Scientist: The target is a DUF1318 domain-containing protein from Parvularcula: MTFSRRLFGACAAILVTLGAAHAAPPIIEEAKANCVVGERIDGYLGIVDGAAANDALRREVRVINQQRSAAYDNLASKNGVTVAVAAKATAERVINGAPSGHCVQNESGEWIRVP

The starting nanobody is: QVQLVESGGGLVQPGGSLRLSCAASGFTFSWYAMNWVRQPPGKGLEWVSGIYDNGIITTYADSVEGRFTIIRDNDKKMVYLQMTSLKTEDTAVYYCARELDFDVTTQDVIVGVEGQGTQVTVSS

Co-folded model of the target and the binder:
């Protein structure tokens, strides 16, 4: 889930990629685009209620969530907060920026499609 | 129209301090993580620091951690970078940048650099 490197703004905007940019596995990118997988309010990917997901997709979701958990451990340690606090703060950031058509959880835990 | 206006740069001796300011307008400031990036002379842009939309999580490049502090004020739509213990290697044009995307697992960010920046020169 990364955008191409390019200039933004009126004339001098420069897009900076400040680490290794990488795409999620194609199976995950497709599932997000089809609202089969979405962003939970707790910072992890989830299978959207009522969506059909095969075993390969479920395995990939677990892999990404393990990677996210490790990233949240690092953020929590560096900021003196709990893993849950770091994950939830990151969920707000991800959900606020989610592309139109993707699915995210609202504060009540309900799945909504981003307009 | 998105505007980010950086200020507070200047000439300072090694070991000195500066506080950079960034005034934001033209977008819903509280929705975005904000970042500082810099361009040293003759080099490309490098990321310096980031702060989440609600200010709870801050992040720093290894080269500045412990010396720089990023702060935001959502009511005033301001981002600050408090720099201390400045080194000649910190000489650069500093830009405030609105975060456009990031990778949750790697914590890599994509930012839009939209202002003219502010020059910081650390020289004896």
């Amino acid at each position: 889930m990364t955008f191409s490197r390019r200039l933004f703004g009126a004339c001098a905007a420069i897009l900076v990629t400040l680490g290794a940019a990488h795409a999620a596995p194609p199976i995950i990118e497709e599932a997000k685009a089809n609202c089969v997988v979405g962003e939970r309010i707790d910072g992890y990917l989830g299978i959207v209620d009522g969506a059909a997901a095969n075993d390969a997709l479920r395995r990939e979701v677990r892999v990404i969530n393990q990677q996210r958990s490790a990233a949240y451990d690092n953020l929590a340690s560096k900021n003196g907060v709990t893993v849950a606090v770091a994950a939830k703060a990151t969920a707000e950031r991800v959900i606020n920026g989610a592309p139109s058509g993707h699915c995210v959880q609202n504060e009540s835990g309900e799945w909504i499609r981003v307009p | 129209q998105v505007q980010l206006v950086e200020s507070g740069g200047g000439l300072v001796q090694p070991g000195g301090s500066l506080r950079l300011s960034c005034a934001a307008s033209g977008f819903t400031f509280s929705w975005y993580a904000m970042n500082w990036v810099r361009q040293p002379p003759g080099k490309g842009l490098e990321w310096v620091s980031g702060i989440y939309d609600n200010g709870i999580i801050t992040t720093y490049a290894d080269s500045v951690e412990g010396r720089f502090t990023i702060i935001r004020d959502n009511d005033k739509k301001m981002v600050y970078l408090q720099m201390t213990s400045l080194k000649t290697e910190d000489t650069a044009v500093y830009y405030c940048a609105r975060e456009l995307d990031f990778d949750v697992t790697t914590q890599d960010v994509i930012v839009g650099v939209e202002g003219q920046g502010t020059q910081v020169t650390v020289s004896s």

Colleague: Every structure and effect here is computed rather than measured, with designs judged by their predicted interfaces.

Scientist: What happens with I57L and D108Y in the binder?

Colleague: I57 rests against target N79 and A86, while D108 grazes target L18 and A21. Predicted affinity hardly moves, so the start remains the working design. L57 adds target L75 and A89, and Y108 meets V16, but the pose shifts and other contacts with target L15 and L18 disappear, perhaps cancelling the gains.

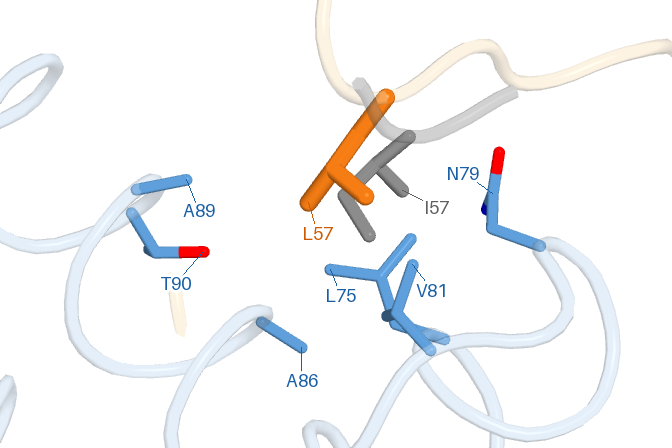
I57L is shown with the old side chain gray, the new one orange, and target residues including L75, N79 and A86 blue. These views use one predicted model apiece and draw its polar contacts as dashes; the description keeps to bonds found in a majority of the models.

Scientist: And Y52D?

Colleague: Y52 lies against target A89, T90 and R93, hydrogen bonding to the latter two. The design performs about the same in silico and is set aside. D52 only brushes A89 and R93, so the contacts don't explain this tolerance.

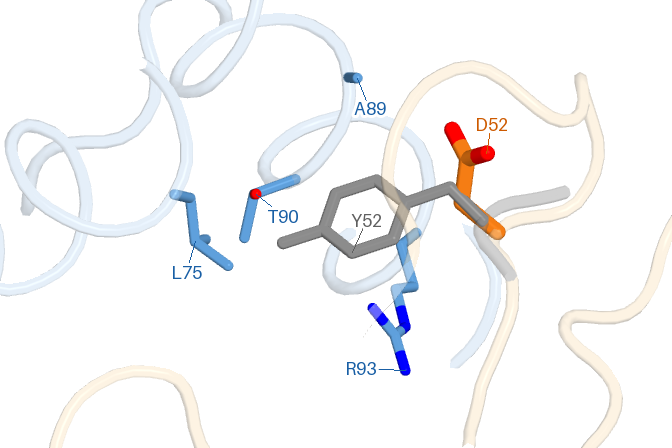
Y52D appears with target L75, A89, T90 and R93.

Scientist: What about A33D with Q107Y?

Colleague: A33 touches target R93, and Q107 skims target A71. Predicted affinity falls sharply, although D33 forms a salt bridge with R93 and Y107 meets target L18. Burying a carboxylate may cost more than the bridge repays, but either substitution could be responsible.

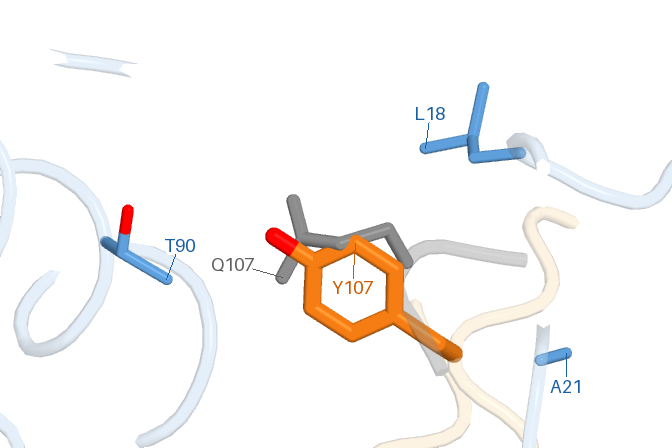
Q107Y is shown near target L18, A21 and T90, with the old binder overlaid on the new pose.

Scientist: How do D103L and T105S fare?

Colleague: D103 has no stable partner, and T105 lightly touches target H22, I64, Q67 and R68. The pair underperforms in silico. L103 finds no partner either, S105 loses H22, and binder F102 leaves target V94. An exposed leucine might be unfavorable, though the two effects can't be separated.

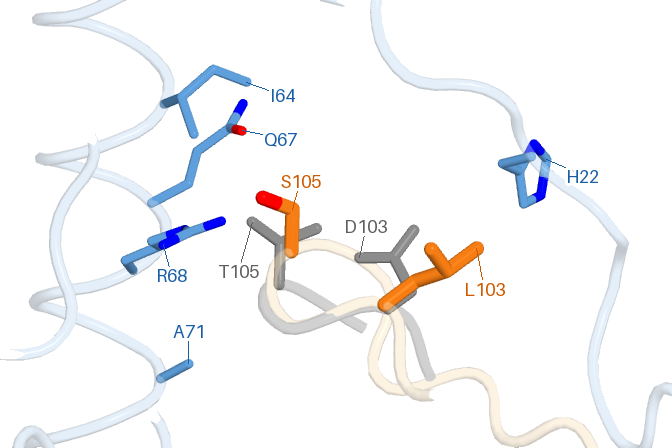
T105S and D103L appear with target H22, I64, Q67 and R68.

Scientist: What does V111L do?

Colleague: V111 makes glancing contact with target I14 and V16. The modelled interface is no better or worse, so valine stays. L111 forms a backbone hydrogen bond with I14, which needs no particular side chain, while binder I110 loses target L15.

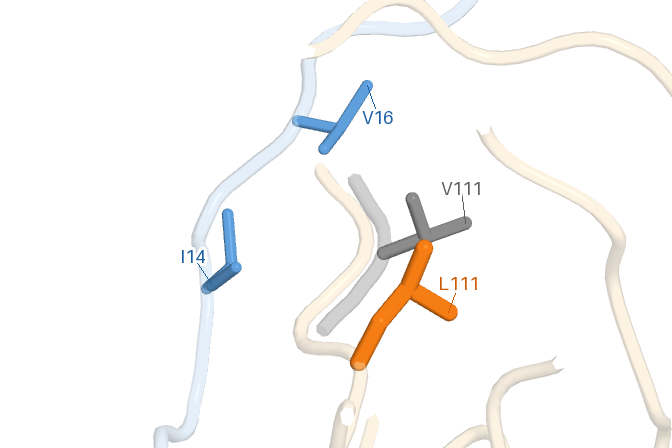
V111L is drawn beside target I14 and V16.

Scientist: And F102M?

Colleague: F102 leans on the target helix at R93 and V94. Predicted affinity holds level, and phenylalanine stays. M102 keeps only R93, suggesting that a flexible hydrophobic chain can largely stand in for the ring.

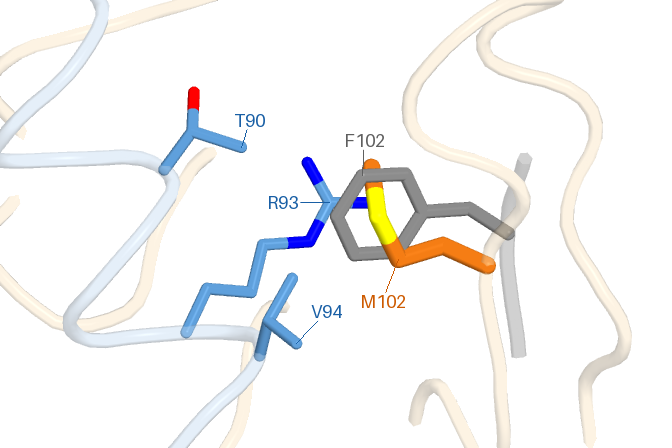
F102M appears with target T90, R93 and V94.

Scientist: What about I57P?

Colleague: Isoleucine touches target N79 and A86, and with proline the modelled interface deteriorates. P57 trades A86 for target L75, and binder F102 loses target V94. Since leucine is tolerated here alongside D108Y, proline's constrained backbone may be the problem.

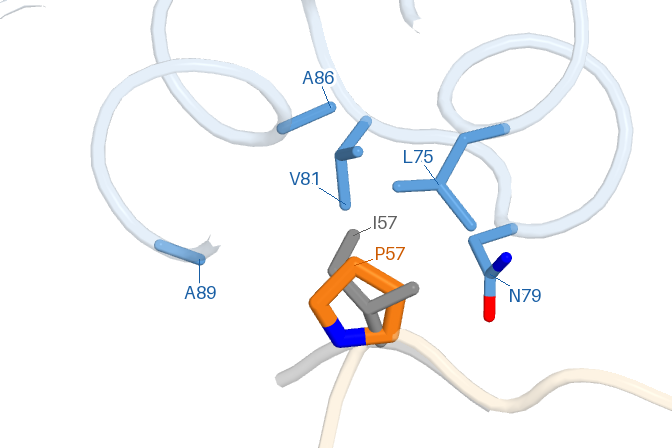
I57P is shown among target L75, N79, V81 and A86.

Scientist: Suppose T58F comes with D108L?

Colleague: T58 hydrogen bonds to target N79 through both backbone and side chain, while D108 grazes target L18 and A21. Predicted affinity falls. F58 lies against N79 and keeps the backbone bond, and L108 meets target L15 and T17. Losing the threonine hydroxyl is a plausible cause, which this pair alone can't establish.

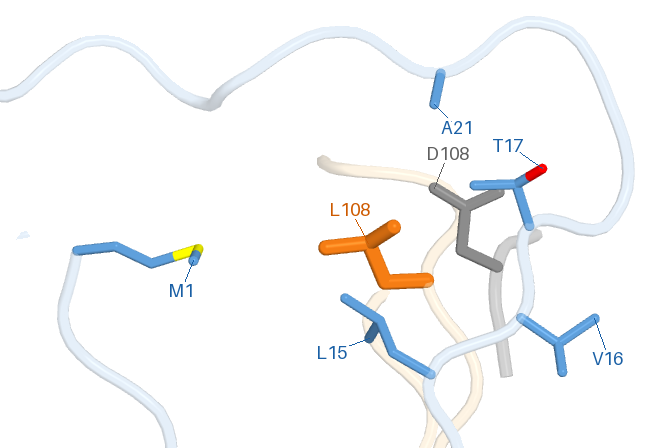
D108L is shown near target L15, V16 and T17, with the old binder overlaid on the new pose.

Scientist: How does A33S compare?

Colleague: Alanine sits against target R93. The design roughly ties in silico and isn't kept. S33 touches R93 only faintly, while binder T106 gains target A23. A small, uncharged replacement seems acceptable here.

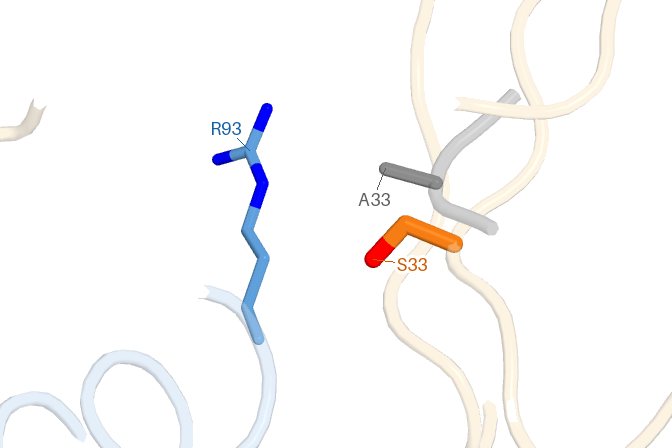
A33S is drawn beside target R93.

Scientist: And V113W?

Colleague: V113 contacts I14 on the target strand. Predicted affinity is essentially unchanged, so valine remains. The larger ring covers target A13 too, but binder V109 loses target L18, possibly offsetting that.

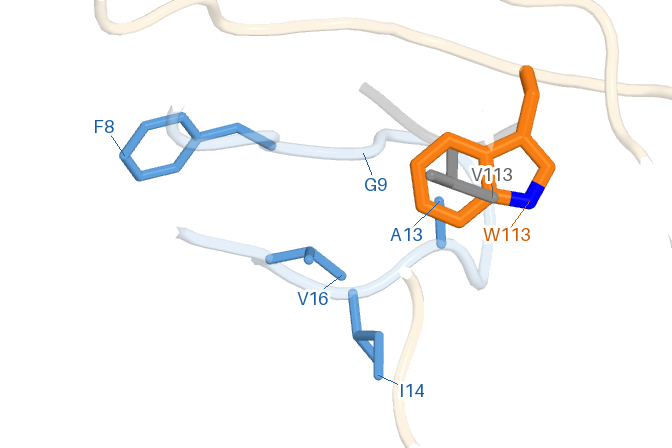
V113W appears with target F8, A13, I14 and V16.

Scientist: What does D108L do alone?

Colleague: D108 has only its faint contacts with target L18 and A21. The modelled interface holds steady, and the start is still the working design. L108 again meets target L15 and T17. Its neutrality here points to T58F as the likely liability in the earlier pair.

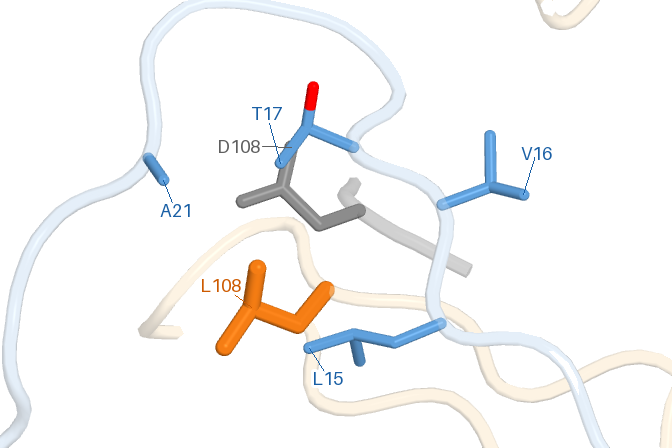
D108L appears with target L15, T17 and A21, with the old binder superimposed on the new pose.

Scientist: What about D101R?

Colleague: D101 has no lasting contact with the target. Predicted affinity rises sharply, and this becomes the working design. R101 hydrogen bonds to the backbone of target G97 at a helix end and lies against P99. Arginine probably supplies the reach and hydrogen bond donors that aspartate lacks. Binder W31 also gains a backbone hydrogen bond to target N96, although binder D103 now sits near the like charge of target E29.

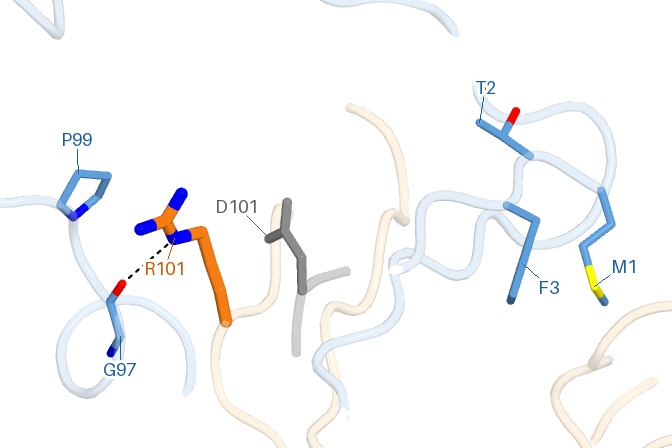
D101R is shown with target residues including F3, G97 and P99.

Scientist: And adding T105D and D108Q to that?

Colleague: In this design T105 touches target A24, while D108 contacts target L15 and hydrogen bonds to T17. The pair outperforms the working design in silico, and both are carried forward. D105 forms salt bridges with target K32 and R68, and Q108 keeps L15 without the T17 bond. An acid between two basic residues seems the likelier benefit, but neither substitution is isolated.

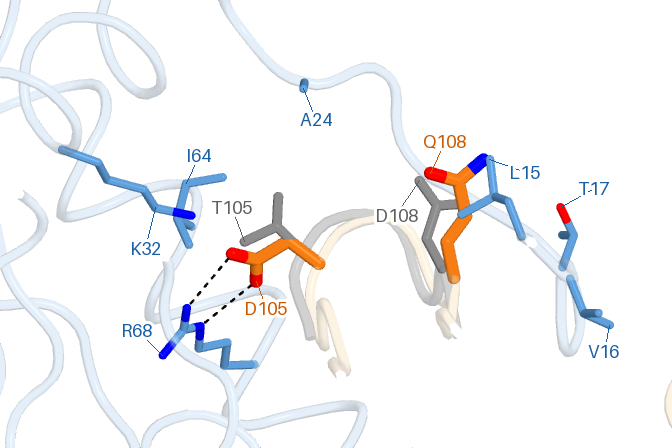
T105D and D108Q appear with target L15, T17, K32 and R68.

Scientist: How do Q108Y and V109W fare?

Colleague: Q108 touches target L15, while V109 pairs its backbone with target V16 and nestles against V16 and L18. The modelled interface deteriorates. Y108 meets target T17 and A21, and W109 bonds to the L18 backbone instead. The pose shifts, breaking the bonds from binder Q107 to L18 and from binder R101 to target G97. The added bulk may push the paired strands out of register.

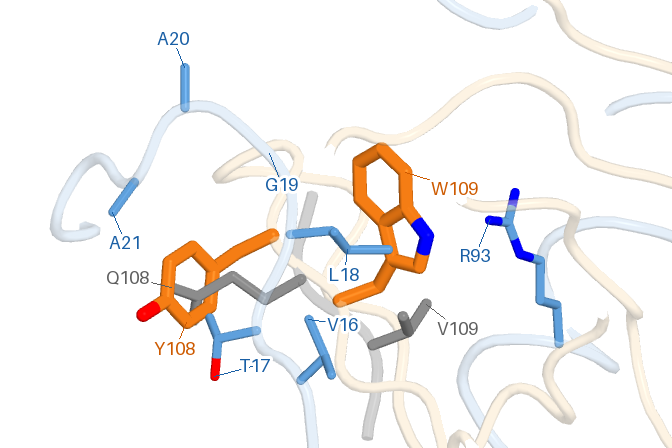
V109W and Q108Y are drawn with target V16, T17, L18, G19 and A21.

Scientist: What does R101Y do?

Colleague: R101 bonds to target G97 and rests on P99. With tyrosine, predicted affinity falls. Y101 keeps P99 but loses the G97 bond, suggesting that arginine's hydrogen bonding matters beyond simply filling space.

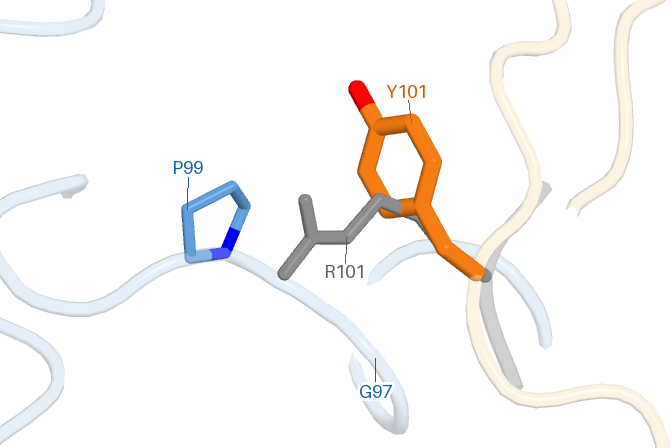
R101Y appears beside target G97 and P99.

Scientist: And G112W?

Colleague: G112 scarcely reaches target C11 and A12. The design comes out about even in silico, so glycine stays. W112 spreads over target C11, A12 and A13, and the contacts don't reveal why that brings no gain.

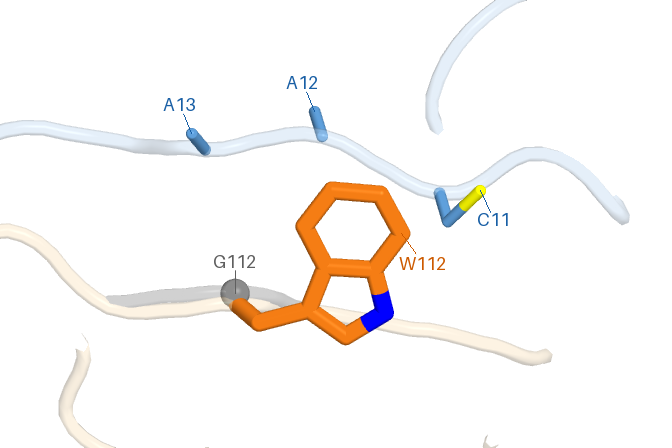
G112W is shown with target C11, A12 and A13.

Scientist: What about A33V with F102Y?

Colleague: Both original residues touch target R93, and F102 also contacts target L18 and V94. Predicted affinity stays much the same, and neither is kept. V33 and Y102 retain those partners, so the site apparently has room for these modest additions.

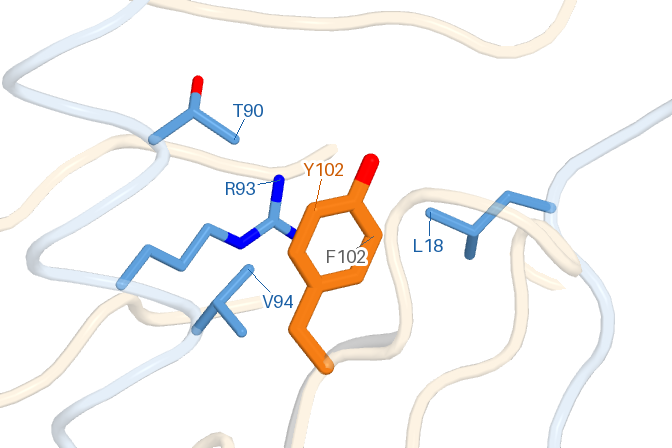
F102Y appears among target L18, T90, R93 and V94.

Scientist: And R101Y together with I110R?

Colleague: R101 engages target G97 and P99, and I110 lies against target A13. This design underperforms in silico. R110 keeps A13, while Y101 again lacks the G97 bond. R101Y is unfavorable alone, so it could account for the decline.

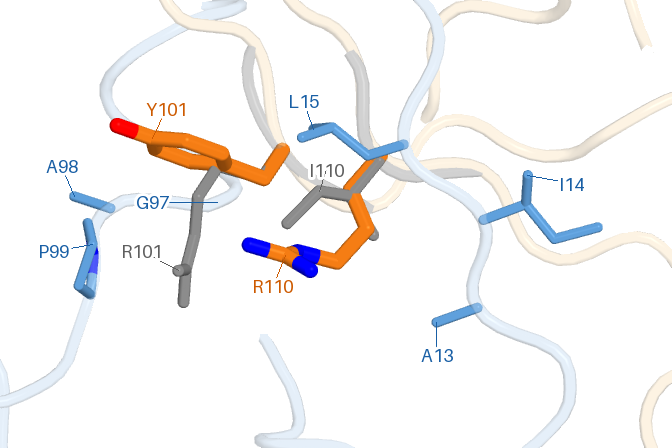
I110R and R101Y are drawn with target A13, L15, G97 and P99.

Scientist: Which design ranks highest overall?

Colleague: The one carrying D101R, T105D and D108Q, which far outperforms the start in silico and has a confidently predicted interface: QVQLVESGGGLVQPGGSLRLSCAASGFTFSWYAMNWVRQPPGKGLEWVSGIYDNGIITTYADSVEGRFTIIRDNDKKMVYLQMTSLKTEDTAVYYCARELRFDVDTQQVIVGVEGQGTQVTVSS

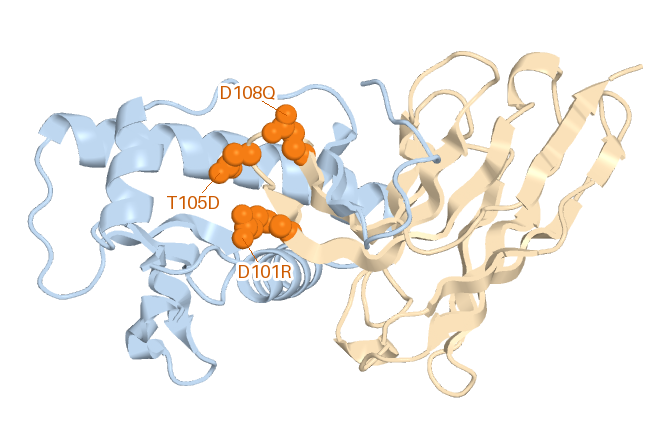
The whole final complex shows the target in pale blue, the binder in pale orange, and side chains differing from the start as orange spheres.

Scientist: So what does this target want from a binder?

Colleague: The predictions most clearly favor arginine at binder position 101, reaching target G97 and P99. They also favor aspartate at 105, between target K32 and R68, at least when paired with glutamine at 108. Threonine at binder position 58 seems worth keeping for its side-chain bond to target N79.

Binder Q107, V109, V111 and V113 pair their backbones with target L18, V16, I14 and A12, and extra bulk along this stretch brings no predicted gain. Binder A33, Y52, E99 and F102 gather around target R93, with E99 supplying a salt bridge and V104 covering target T90 and V94 nearby. Small uncharged residues suit binder position 33, aromatic or hydrophobic ones suit 102, and 52 is more tolerant than its contacts suggest.

The predictions argue against proline at 57, tyrosine in place of R101 and probably phenylalanine at 58. They also disfavor A33D with Q107Y, D103L with T105S, and large aromatics at 108 and 109 together, which appear to disturb the backbone pairing with the target strand.